Mutating an antibody Fv against a Fibrobacter peptidase S24-like protein

The target is a peptidase S24-like protein from Fibrobacter, possibly a single domain of it: MQKKDDELILSEAIRLVGEGVEVIFPVNGRSMRPFIEGGRDSVLLVKPVDVKPMDIVLARVIGGNYVVHRVLSIEDGCATLMGDGNLQGREICECKQIYAKVTHVVHPNGYKRSLYTPFIQFVQKLWVKFLPLRRYLLKLYRVYIRIRNF

The starting binder is an antibody Fv: VH: QVQLVESGGGVVRPGRSLRLSCAASGFEFDDYEMNWVRQAPGKGLEWVAYIKYDGSEILYRDSVKGRFTISRDDSKNTLYLQMNSLRTEDTAVYYCAREGDPEYKGFIILNWMDVWGLGTTVTVSS VL: DIVMTQSPLSLSVTPGEPASISCRSSQSVALSNGNSYLDWYLQKPGHSPQLLIYLASNRFSGVPDRFSGSGSGTEYTLKISRVEAEDVGVYYCMQSLEHPYTFGQGTKLEIK

Modelled complex:
């Protein structure tokens, strides 16, 4: 039931993005904390032109899963991906399997936060630069979310 | 150490109720979907119920729908199964199972049960 | 409901020899994205089930490389290249494409 419906919705989103249509797509999971909160946020998907390290992409990885994850590196036509909230684990995909770039995080009230403003890019770079600290920072983030949702 | 421990099983007569608990430790419980799976004596595995990590989606097998209620209390790292109007065919070992590593979740939630509890036995007999 | 049918239901294997277990679904558990929503579990005697293979062919962490899965559509196979004493138990396939998730009947593997 859920996976069949999810595939249909995802396939249509990928098709529209491939035609140059920007698509707002709801996200699940917690692998992109703290920048994207699954179950709360949506993402704005655009055509994946000139994908570079630090971009957040929708991709199909080796093993068959679809992810919204950060590109860490691109070598020989393959991208190495990371979920920002994943303490370990990396994924590999062929660049052909990158279907969209994420440019904005869309909040439940409709507000769109660009991932490409200088301040937000700086915060993202710090996150990736100081990966060993994110274990601690993600714990603080969980406390923050619990407090805010009371 | 990642662990799931069920409790609350017992012997009851048909029509009575039991509440199963599954205590989770060694991982961030509120990041995971959870399932109940049962196994009747000498029989195979049978999925019973599912609850999403945030509680927003709950699913049951048809034979227990309306009688069983799955719930979670993330502050206590505990999964529950309230079993009402029990029938003899509900006799089984009940396992709780953690669904998938959240590090690999994206748009499509992968549903493999990577950590299973020890099981608790429910016997419904007159 | 998707019915999962395993064969054989029981097999006896000499240590060091291969084993093969088949699982057939009443309808395709593969989607057009190329994923097959078919998982394999092992339940050792006196223990709870443990995951072996997910999405038809991916070994779960810590599972020996003598275990492999294959298949597509409605036909799936778990292979053990060299059976060891610790592999004894009941093997289940499960479809995770749609609810209710459903298991095969189980295949009991014994050592001769």
């Amino acid at each position: 039931m859920q996976k069949k419906d999810d595939e249909l919705i995802l396939s249509e989103a990928i098709r529209l993005v491939g035609e140059g249509v920007e698509v707002i797509f709801p996200v699940n999971g917690r692998s992109m904390r703290p920048f994207i909160e699954g179950g709360r946020d949506s993402v704005l998907l655009v055509k994946p032109v000139d994908v570079k390290p630090m971009d957040i992409v929708l991709a199909r990885v080796i093993g068959g899963n679809y992810v919204v994850h950060r590109v860490l590196s691109i070598e020989d036509g393959c991208a190495t991906l990371m979920g920002d909230g994943n303490l370990q684990g990396r994924e590999i995909c062929e660049c052909k399997q990158i279907y969209a770039k994420v440019t904005h995080v869309v909040h439940p009230n409709g507000y769109k936060r660009s991932l490409y403003t200088p301040f937000i890019q700086f915060v993202q770079k710090l996150w990736v630069k100081f990966l060993p600290l994110r274990r601690y920072l993600l714990k603080l983030y969980r406390v923050y979310i619990r407090i805010r949702n009371f | 150490q990642v662990q799931l421990v069920e409790s609350g099983g017992g012997v009851v007569r048909p029509g009575r109720s039991l509440r199963l608990s599954c205590a989770a430790s060694g991982f961030e419980f509120d990041d995971y979907e959870m399932n109940w799976v049962r196994q009747a004596p000498g029989k195979g595995l049978e999925w019973v119920a599912y609850i999403k990590y945030d509680g927003s989606e709950i699913l049951y097998r048809d034979s227990v729908k309306g009688r069983f209620t799955i719930s979670r209390d993330d502050s206590k790292n505990t999964l529950y199964l309230q079993m009402n109007s029990l029938r003899t065919e509900d006799t089984a070992v009940y396992y709780c199972a953690r669904e998938g590593d959240p590090e690999y979740k994206g748009f499509i939630i992968l549903n493999w049960m990577d950590v299973w509890g020890l099981g608790t036995t429910v016997t419904v007999s007159s | 409901d998707i019915v999962m049918t395993q064969s054989p239901l029981s097999l006896s294997v000499t240590p060091g020899e291969p084993a093969s277990i088949s699982c057939r679904s009443s309808q395709s558990v593969a989607l057009s994205n190329g994923n097959s929503y078919l998982d394999w579990y092992l339940q050792k005697p006196g223990h709870s089930p443990q995951l072996l293979i997910y999405l038809a062919s991916n070994r779960f962490s810590g599972v020996p490389d003598r275990f492999s899965g294959s298949g597509s559509g409605t036909e799936y196979t778990l292979k053990i290249s060299r059976v060891e004493a610790e592999d004894v138990g009941v093997y289940y396939c499960m479809q995770s494409l749609e609810h209710p998730y459903t298991f095969g009947q189980g295949t009991k593997l014994e050592i001769k």

The site combines a hydrophobic patch (Leu10, Phe25, Leu58, Tyr66, Val68), a basic region (Arg30, Arg33, Arg142, Arg146) and a charged stretch of helix (Lys3, Lys4, Glu7). Binder residues are marked VH or VL and numbered sequentially along each chain; all others belong to the target. Every structure and outcome here is computed, and none is measured.

Trial 1: What does VH F107I do in CDR-H3?

Prediction: Computed binding is about the same, so the starting design remains the current lead. VH Phe107 rests against Leu10, Phe25, Val27, Leu58 and Val68 and pairs backbones with Tyr66. Isoleucine loses Val27 and that pairing, while VH Gly106 gains a backbone hydrogen bond to Asn28. Either hydrophobic side chain seems to suit the patch.

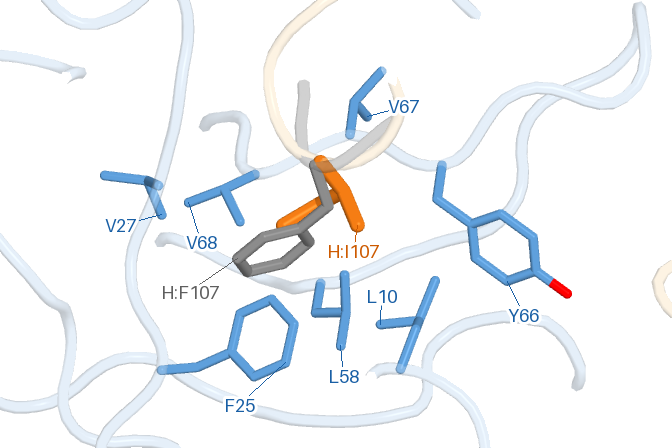
VH F107I is shown by Leu10, Phe25 and Val68, with the old side chain gray, the new one orange and target residues blue. Only one of the repeated predictions is pictured each time, with dashes for its possible hydrogen bonds; a bond that most other predictions lack is treated as absent in the text.

Trial 2: How does VH D30S/D31A fare in CDR-H1?

Prediction: Predicted affinity is far lower. VH Asp30 forms salt bridges with Arg30 and Arg146, and VH Asp31 with Arg30 and Arg142. The mutant cannot be placed reliably, but removing negative charge beside these arginines is the likely cost.

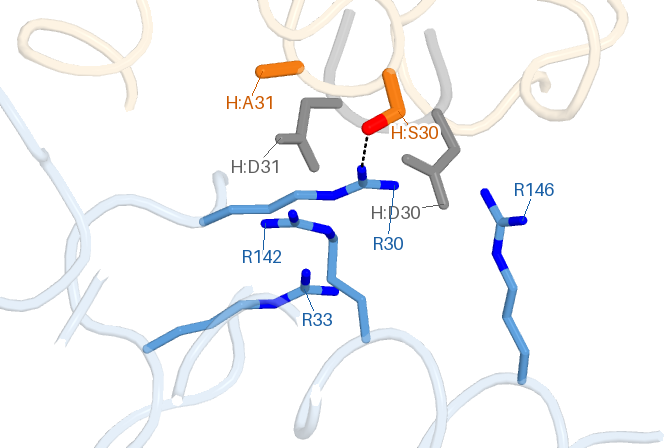
VH D30S/D31A is shown with Arg30, Arg33, Arg142 and Arg146.

Trial 3: What follows from VH L59Y in CDR-H2?

Prediction: Predicted affinity is essentially unchanged, and leucine stays. Both side chains only graze Met1, which suggests a peripheral position.

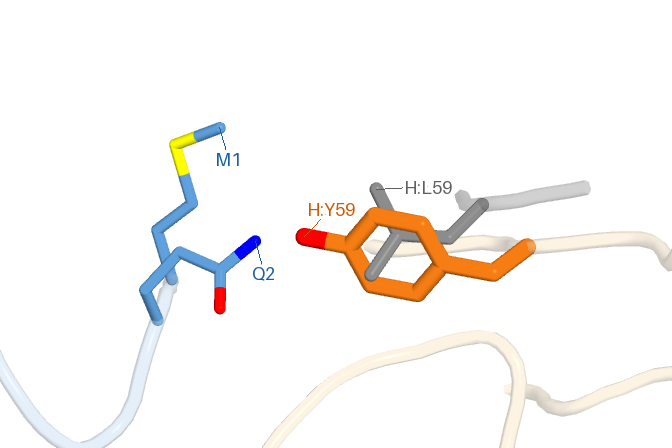
VH L59Y appears beside Met1 and Gln2.

Trial 4: What does VH D30Y/D31I do in CDR-H1?

Prediction: The pair is predicted to weaken binding greatly, and no dependable complex emerges. Tyrosine and isoleucine cannot reproduce the aspartates' salt bridges, so bulk appears to be no substitute for charge here.

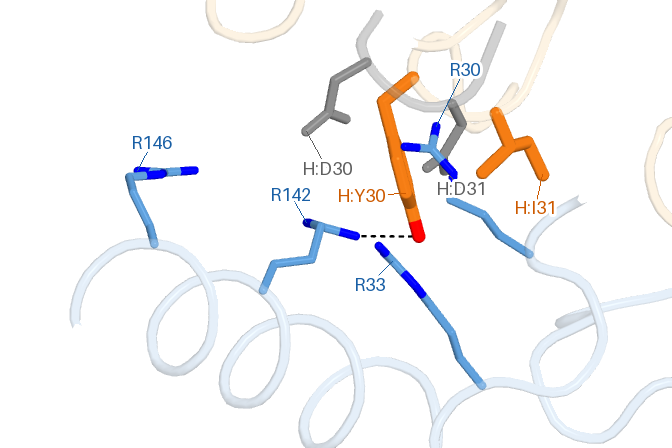
VH D30Y/D31I is drawn with Arg30, Arg33, Arg142 and Arg146.

Trial 5: How does VL N58L fare in CDR-L2?

Prediction: Computed binding goes down sharply. VL Asn58 only brushes Gly63, and the mutant's placement is uncertain. So faint a contact does not explain the loss.

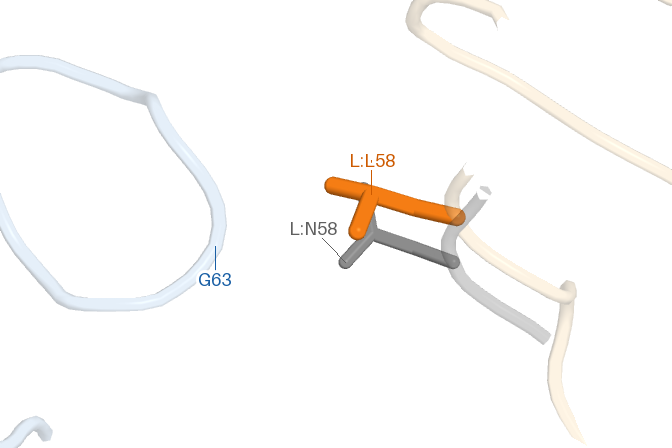
VL N58L is shown near Gly63.

Trial 6: What comes of VH E103D/VL N35V, in CDR-H3 and CDR-L1?

Prediction: This is expected to be a weaker binder. VH Glu103 lies against Asn86 with a backbone hydrogen bond, whereas aspartate merely skims His69. Valine still touches Gly64 but loses the hydrogen bonds from VL Asn35 to Arg60 and the Gly64 backbone. VH Ile108 also leaves Leu10, though VH Asn111 gains a bond to Lys3. The lost polar contacts may be responsible, but neither mutation is isolated.

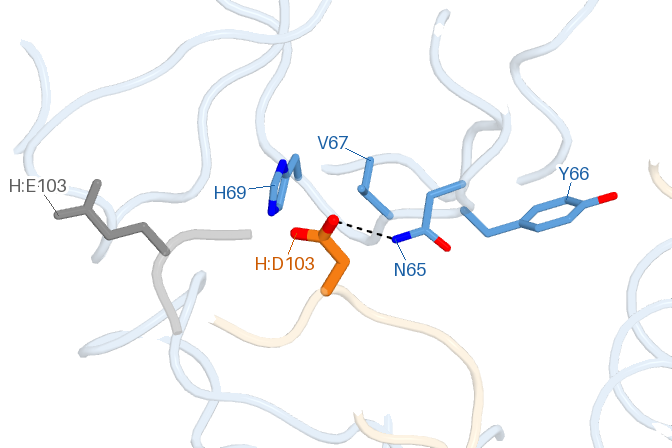
VH E103D is shown near Val67 and His69, with the old binder laid onto the new pose.

Trial 7: What about VH E103D/VL L31W, in the same loops?

Prediction: Predicted affinity is much lower. In the current lead, VH Glu103 meets Asn86 and VL Leu31 nestles against Lys3, Lys4 and Glu7. Tryptophan may crowd that helix, but there is no trustworthy mutant structure, and the aspartate could share the blame.

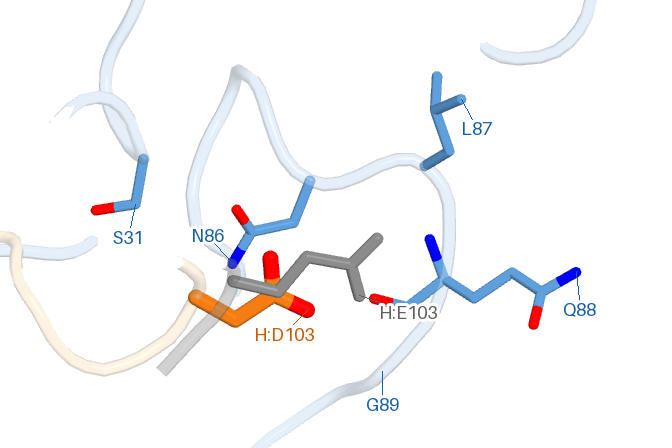
VH E103D appears with Ser31, Asn86 and Leu87.

Trial 8: What does VL S96P do in CDR-L3?

Prediction: Computed binding holds level, and the current lead stands. Proline preserves serine's backbone hydrogen bond to Lys3, which seems indifferent to the side chain. Elsewhere, VH Lys105 gains a backbone bond to His69 and VL Asn35 loses its packing against Gly64.

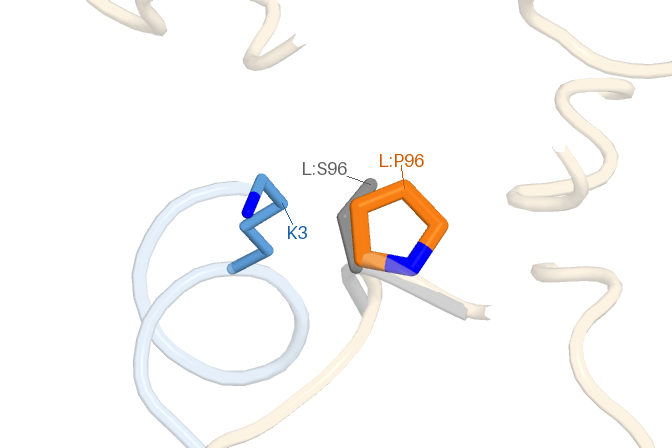
VL S96P is drawn beside Lys3.

Trial 9: How does VH E103N/I109Q fare in CDR-H3?

Prediction: The pair is predicted to strengthen binding, and this variant becomes the current lead. VH Asn103 gives up glutamate's hold on Asn86, only grazing it and Ser31. VH Gln109 makes a backbone hydrogen bond to Lys3, which isoleucine scarcely reached. VH Ile108 now also meets Glu7, and VL Leu97 meets Lys3. A closer fit to the helix may explain the gain, though neither mutation can be credited alone.

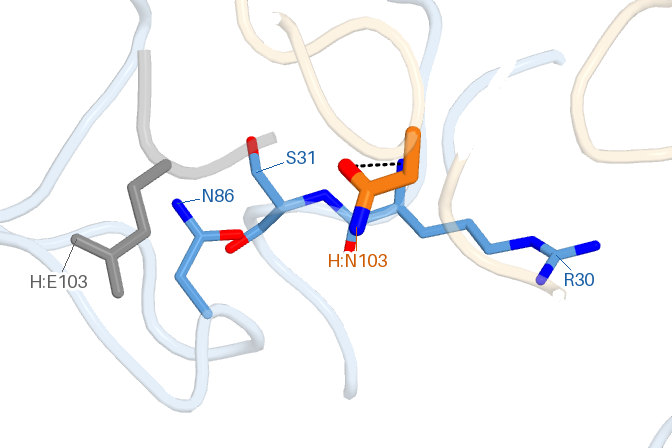
VH E103N is shown with Arg30, Ser31 and Asn86, the old binder overlaid on the new pose.

Trial 10: What comes of VH F107I/VL S96N, in CDR-H3 and CDR-L3?

Prediction: Predicted affinity is higher, and both mutations are carried forward. Isoleucine keeps Leu10, Phe25 and Leu58, trades Val68 for Tyr66, and makes a backbone pairing with Tyr66 that phenylalanine lacks in this background. VL Asn96 retains the backbone bond to Lys3, and VL Asn58 gains a hydrogen bond to the Gly63 backbone. Since VH F107I alone was neutral in the starting design, the benefit may depend on its partner or the altered CDR-H3.

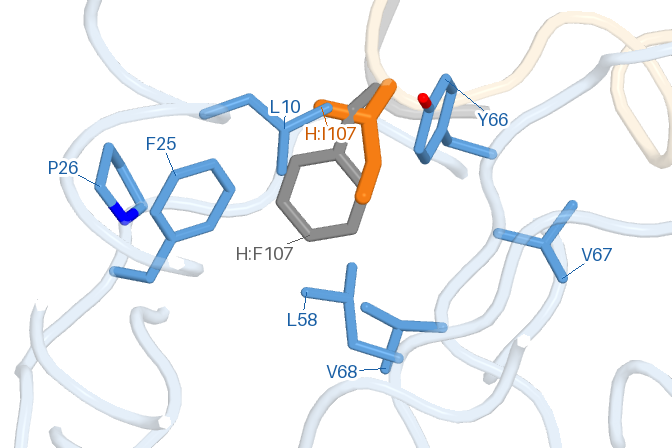
VH F107I appears among Leu10, Phe25, Leu58 and Tyr66.

Trial 11: What does VH E28D do in CDR-H1?

Prediction: Computed binding hardly moves, so glutamate stays. Both acids lightly touch Arg142, and aspartate also brushes Leu87 and Arg135. New CDR-H3 contacts with Arg30 and Asn28 may offset lost packing against Leu58 and Leu10.

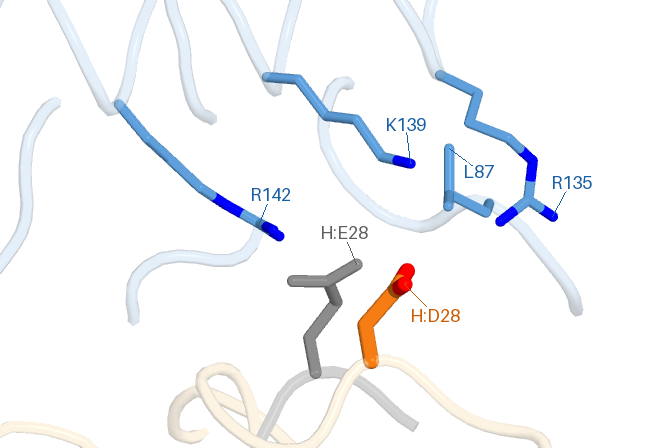
VH E28D is drawn with Leu87, Arg135 and Arg142.

Trial 12: What about VL N58L/L97E, in CDR-L2 and CDR-L3?

Prediction: Predicted affinity is similar, and neither mutation is kept. VL Leu58 still contacts Gly63 but loses asparagine's hydrogen bond. VL Glu97 replaces leucine's packing against Lys3 with hydrogen bonds to the Lys3 and Lys4 backbones. These may compensate, or this background may tolerate VL N58L better than the starting design does.

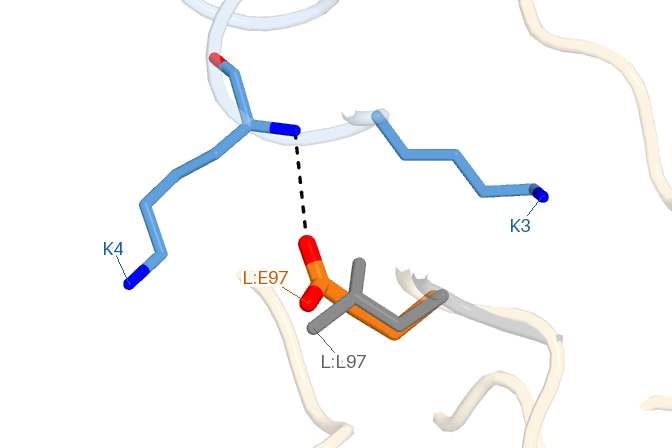
VL L97E is shown beside Lys3 and Lys4.

Trial 13: How does VH I108F fare in CDR-H3?

Prediction: It is predicted to diminish binding. Isoleucine fits against Lys3, Glu7 and Leu10, while phenylalanine leaves Lys3 and adds Asp6 and Tyr66. VH Ile107 loses Leu10, VH Gln109 loses its bond to Lys3, and VH Lys105 comes close to the likewise positive Arg30. The larger ring appears to displace its loop.

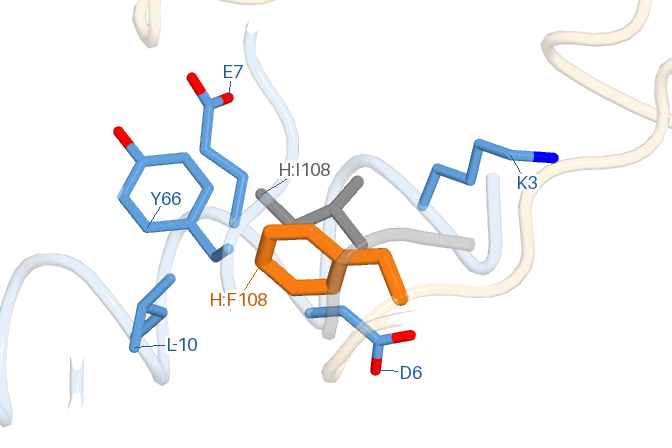
VH I108F appears with Lys3, Asp6, Glu7, Leu10 and Tyr66.

Trial 14: What follows from VH K105G in CDR-H3?

Prediction: Computed binding goes up, and the mutation joins the current lead. Lysine only skims Arg30, whereas glycine makes a backbone hydrogen bond to Ser31, although VH Ile107 loses Leu58. Removing positive charge near an arginine plausibly helps, as may glycine's backbone freedom.

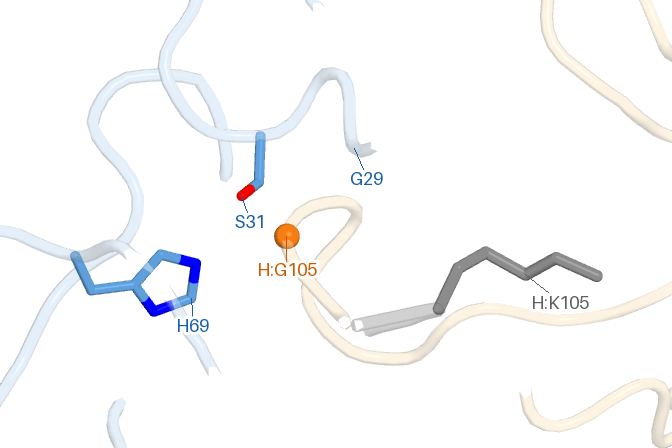
VH K105G is shown with Gly29, Ser31 and His69, the old binder overlaid on the new pose.

Trial 15: What does VL L55Y do in CDR-L2?

Prediction: Predicted affinity is lower. Leucine sits lightly by Gly63, Gly64 and Asn65, while tyrosine presses against Asn65 and hydrogen-bonds to it. However, VH Gln109 loses its bond to Lys3, and the Arg30 salt bridge passes from VH Glu33 to VH Asp31. The local gain may come at the expense of the wider fit.

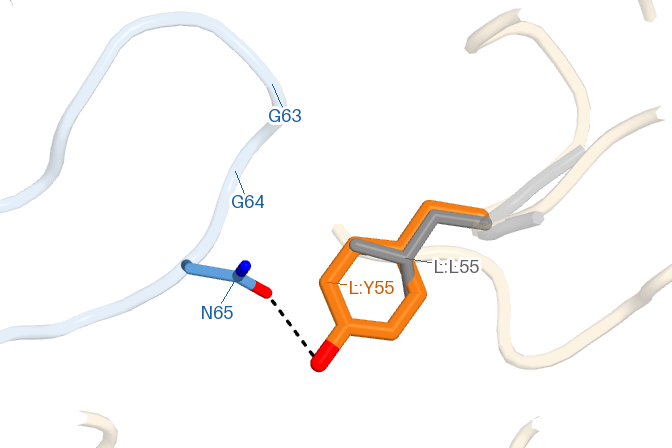
VL L55Y is drawn with Gly63, Gly64 and Asn65.

Trial 16: How does VH N103S fare in CDR-H3?

Prediction: This is expected to be a comparable binder, so asparagine stays. Serine loses the backbone hydrogen bond to Ser31 and only grazes Ser31 and Asn86, suggesting that this bond is dispensable.

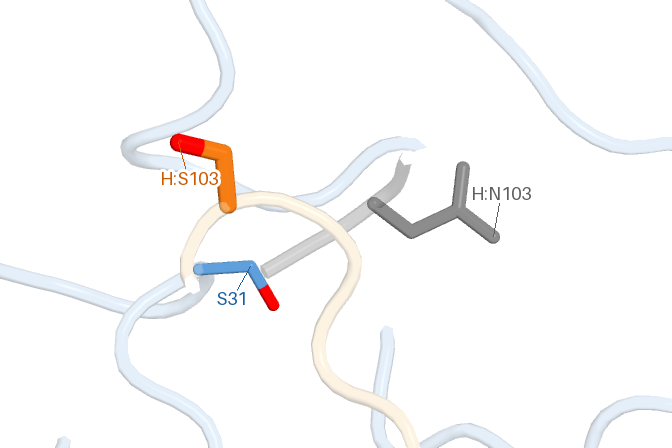
VH N103S appears beside Ser31, with the old binder laid onto the new pose.

The best design overall carries VH E103N/K105G/F107I/I109Q and VL S96N, with a confidently modelled interface and far higher predicted affinity than the start. Its sequence is: VH: QVQLVESGGGVVRPGRSLRLSCAASGFEFDDYEMNWVRQAPGKGLEWVAYIKYDGSEILYRDSVKGRFTISRDDSKNTLYLQMNSLRTEDTAVYYCAREGDPNYGGIIQLNWMDVWGLGTTVTVSS VL: DIVMTQSPLSLSVTPGEPASISCRSSQSVALSNGNSYLDWYLQKPGHSPQLLIYLASNRFSGVPDRFSGSGSGTEYTLKISRVEAEDVGVYYCMQNLEHPYTFGQGTKLEIK

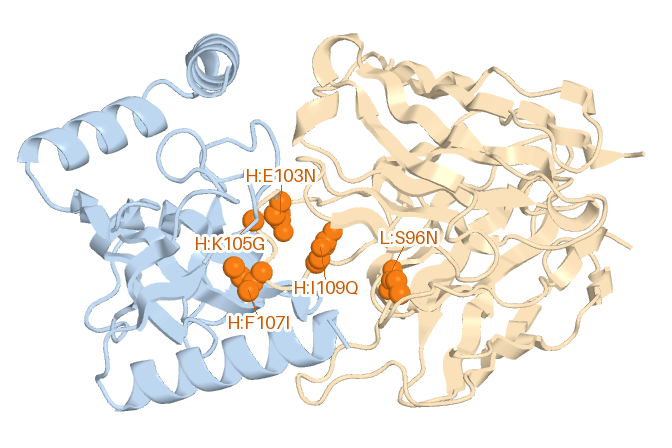
The whole complex shows the target in pale blue and the binder in pale orange, with side chains that differ from the start as orange spheres.

What does this target want from a binder? The predictions favor an acidic CDR-H1, with VH Glu28, VH Asp30, VH Asp31 and VH Glu33 facing the arginines. They favor hydrophobic side chains of moderate size at VH 107 and VH 108, against the patch and helix. Nearby, they favor glycine at VH 105 and a small neutral polar residue at VH 103, tested alongside VH Gln109. VL Leu31 covers the helix, VH Gln109 and VL Asn96 hold Lys3 through backbone bonds, and VL Asn35 and VL Asn58 supply hydrogen bonds around Arg60, Gly63 and Gly64.

The predictions disfavor removing both CDR-H1 aspartates, or placing phenylalanine at VH 108 or tyrosine at VL 55, even though those rings add local contacts. VL N58L is risky depending on context, and VH E103D, VL N35V and VL L31W are suspect, although they are tested only in pairs.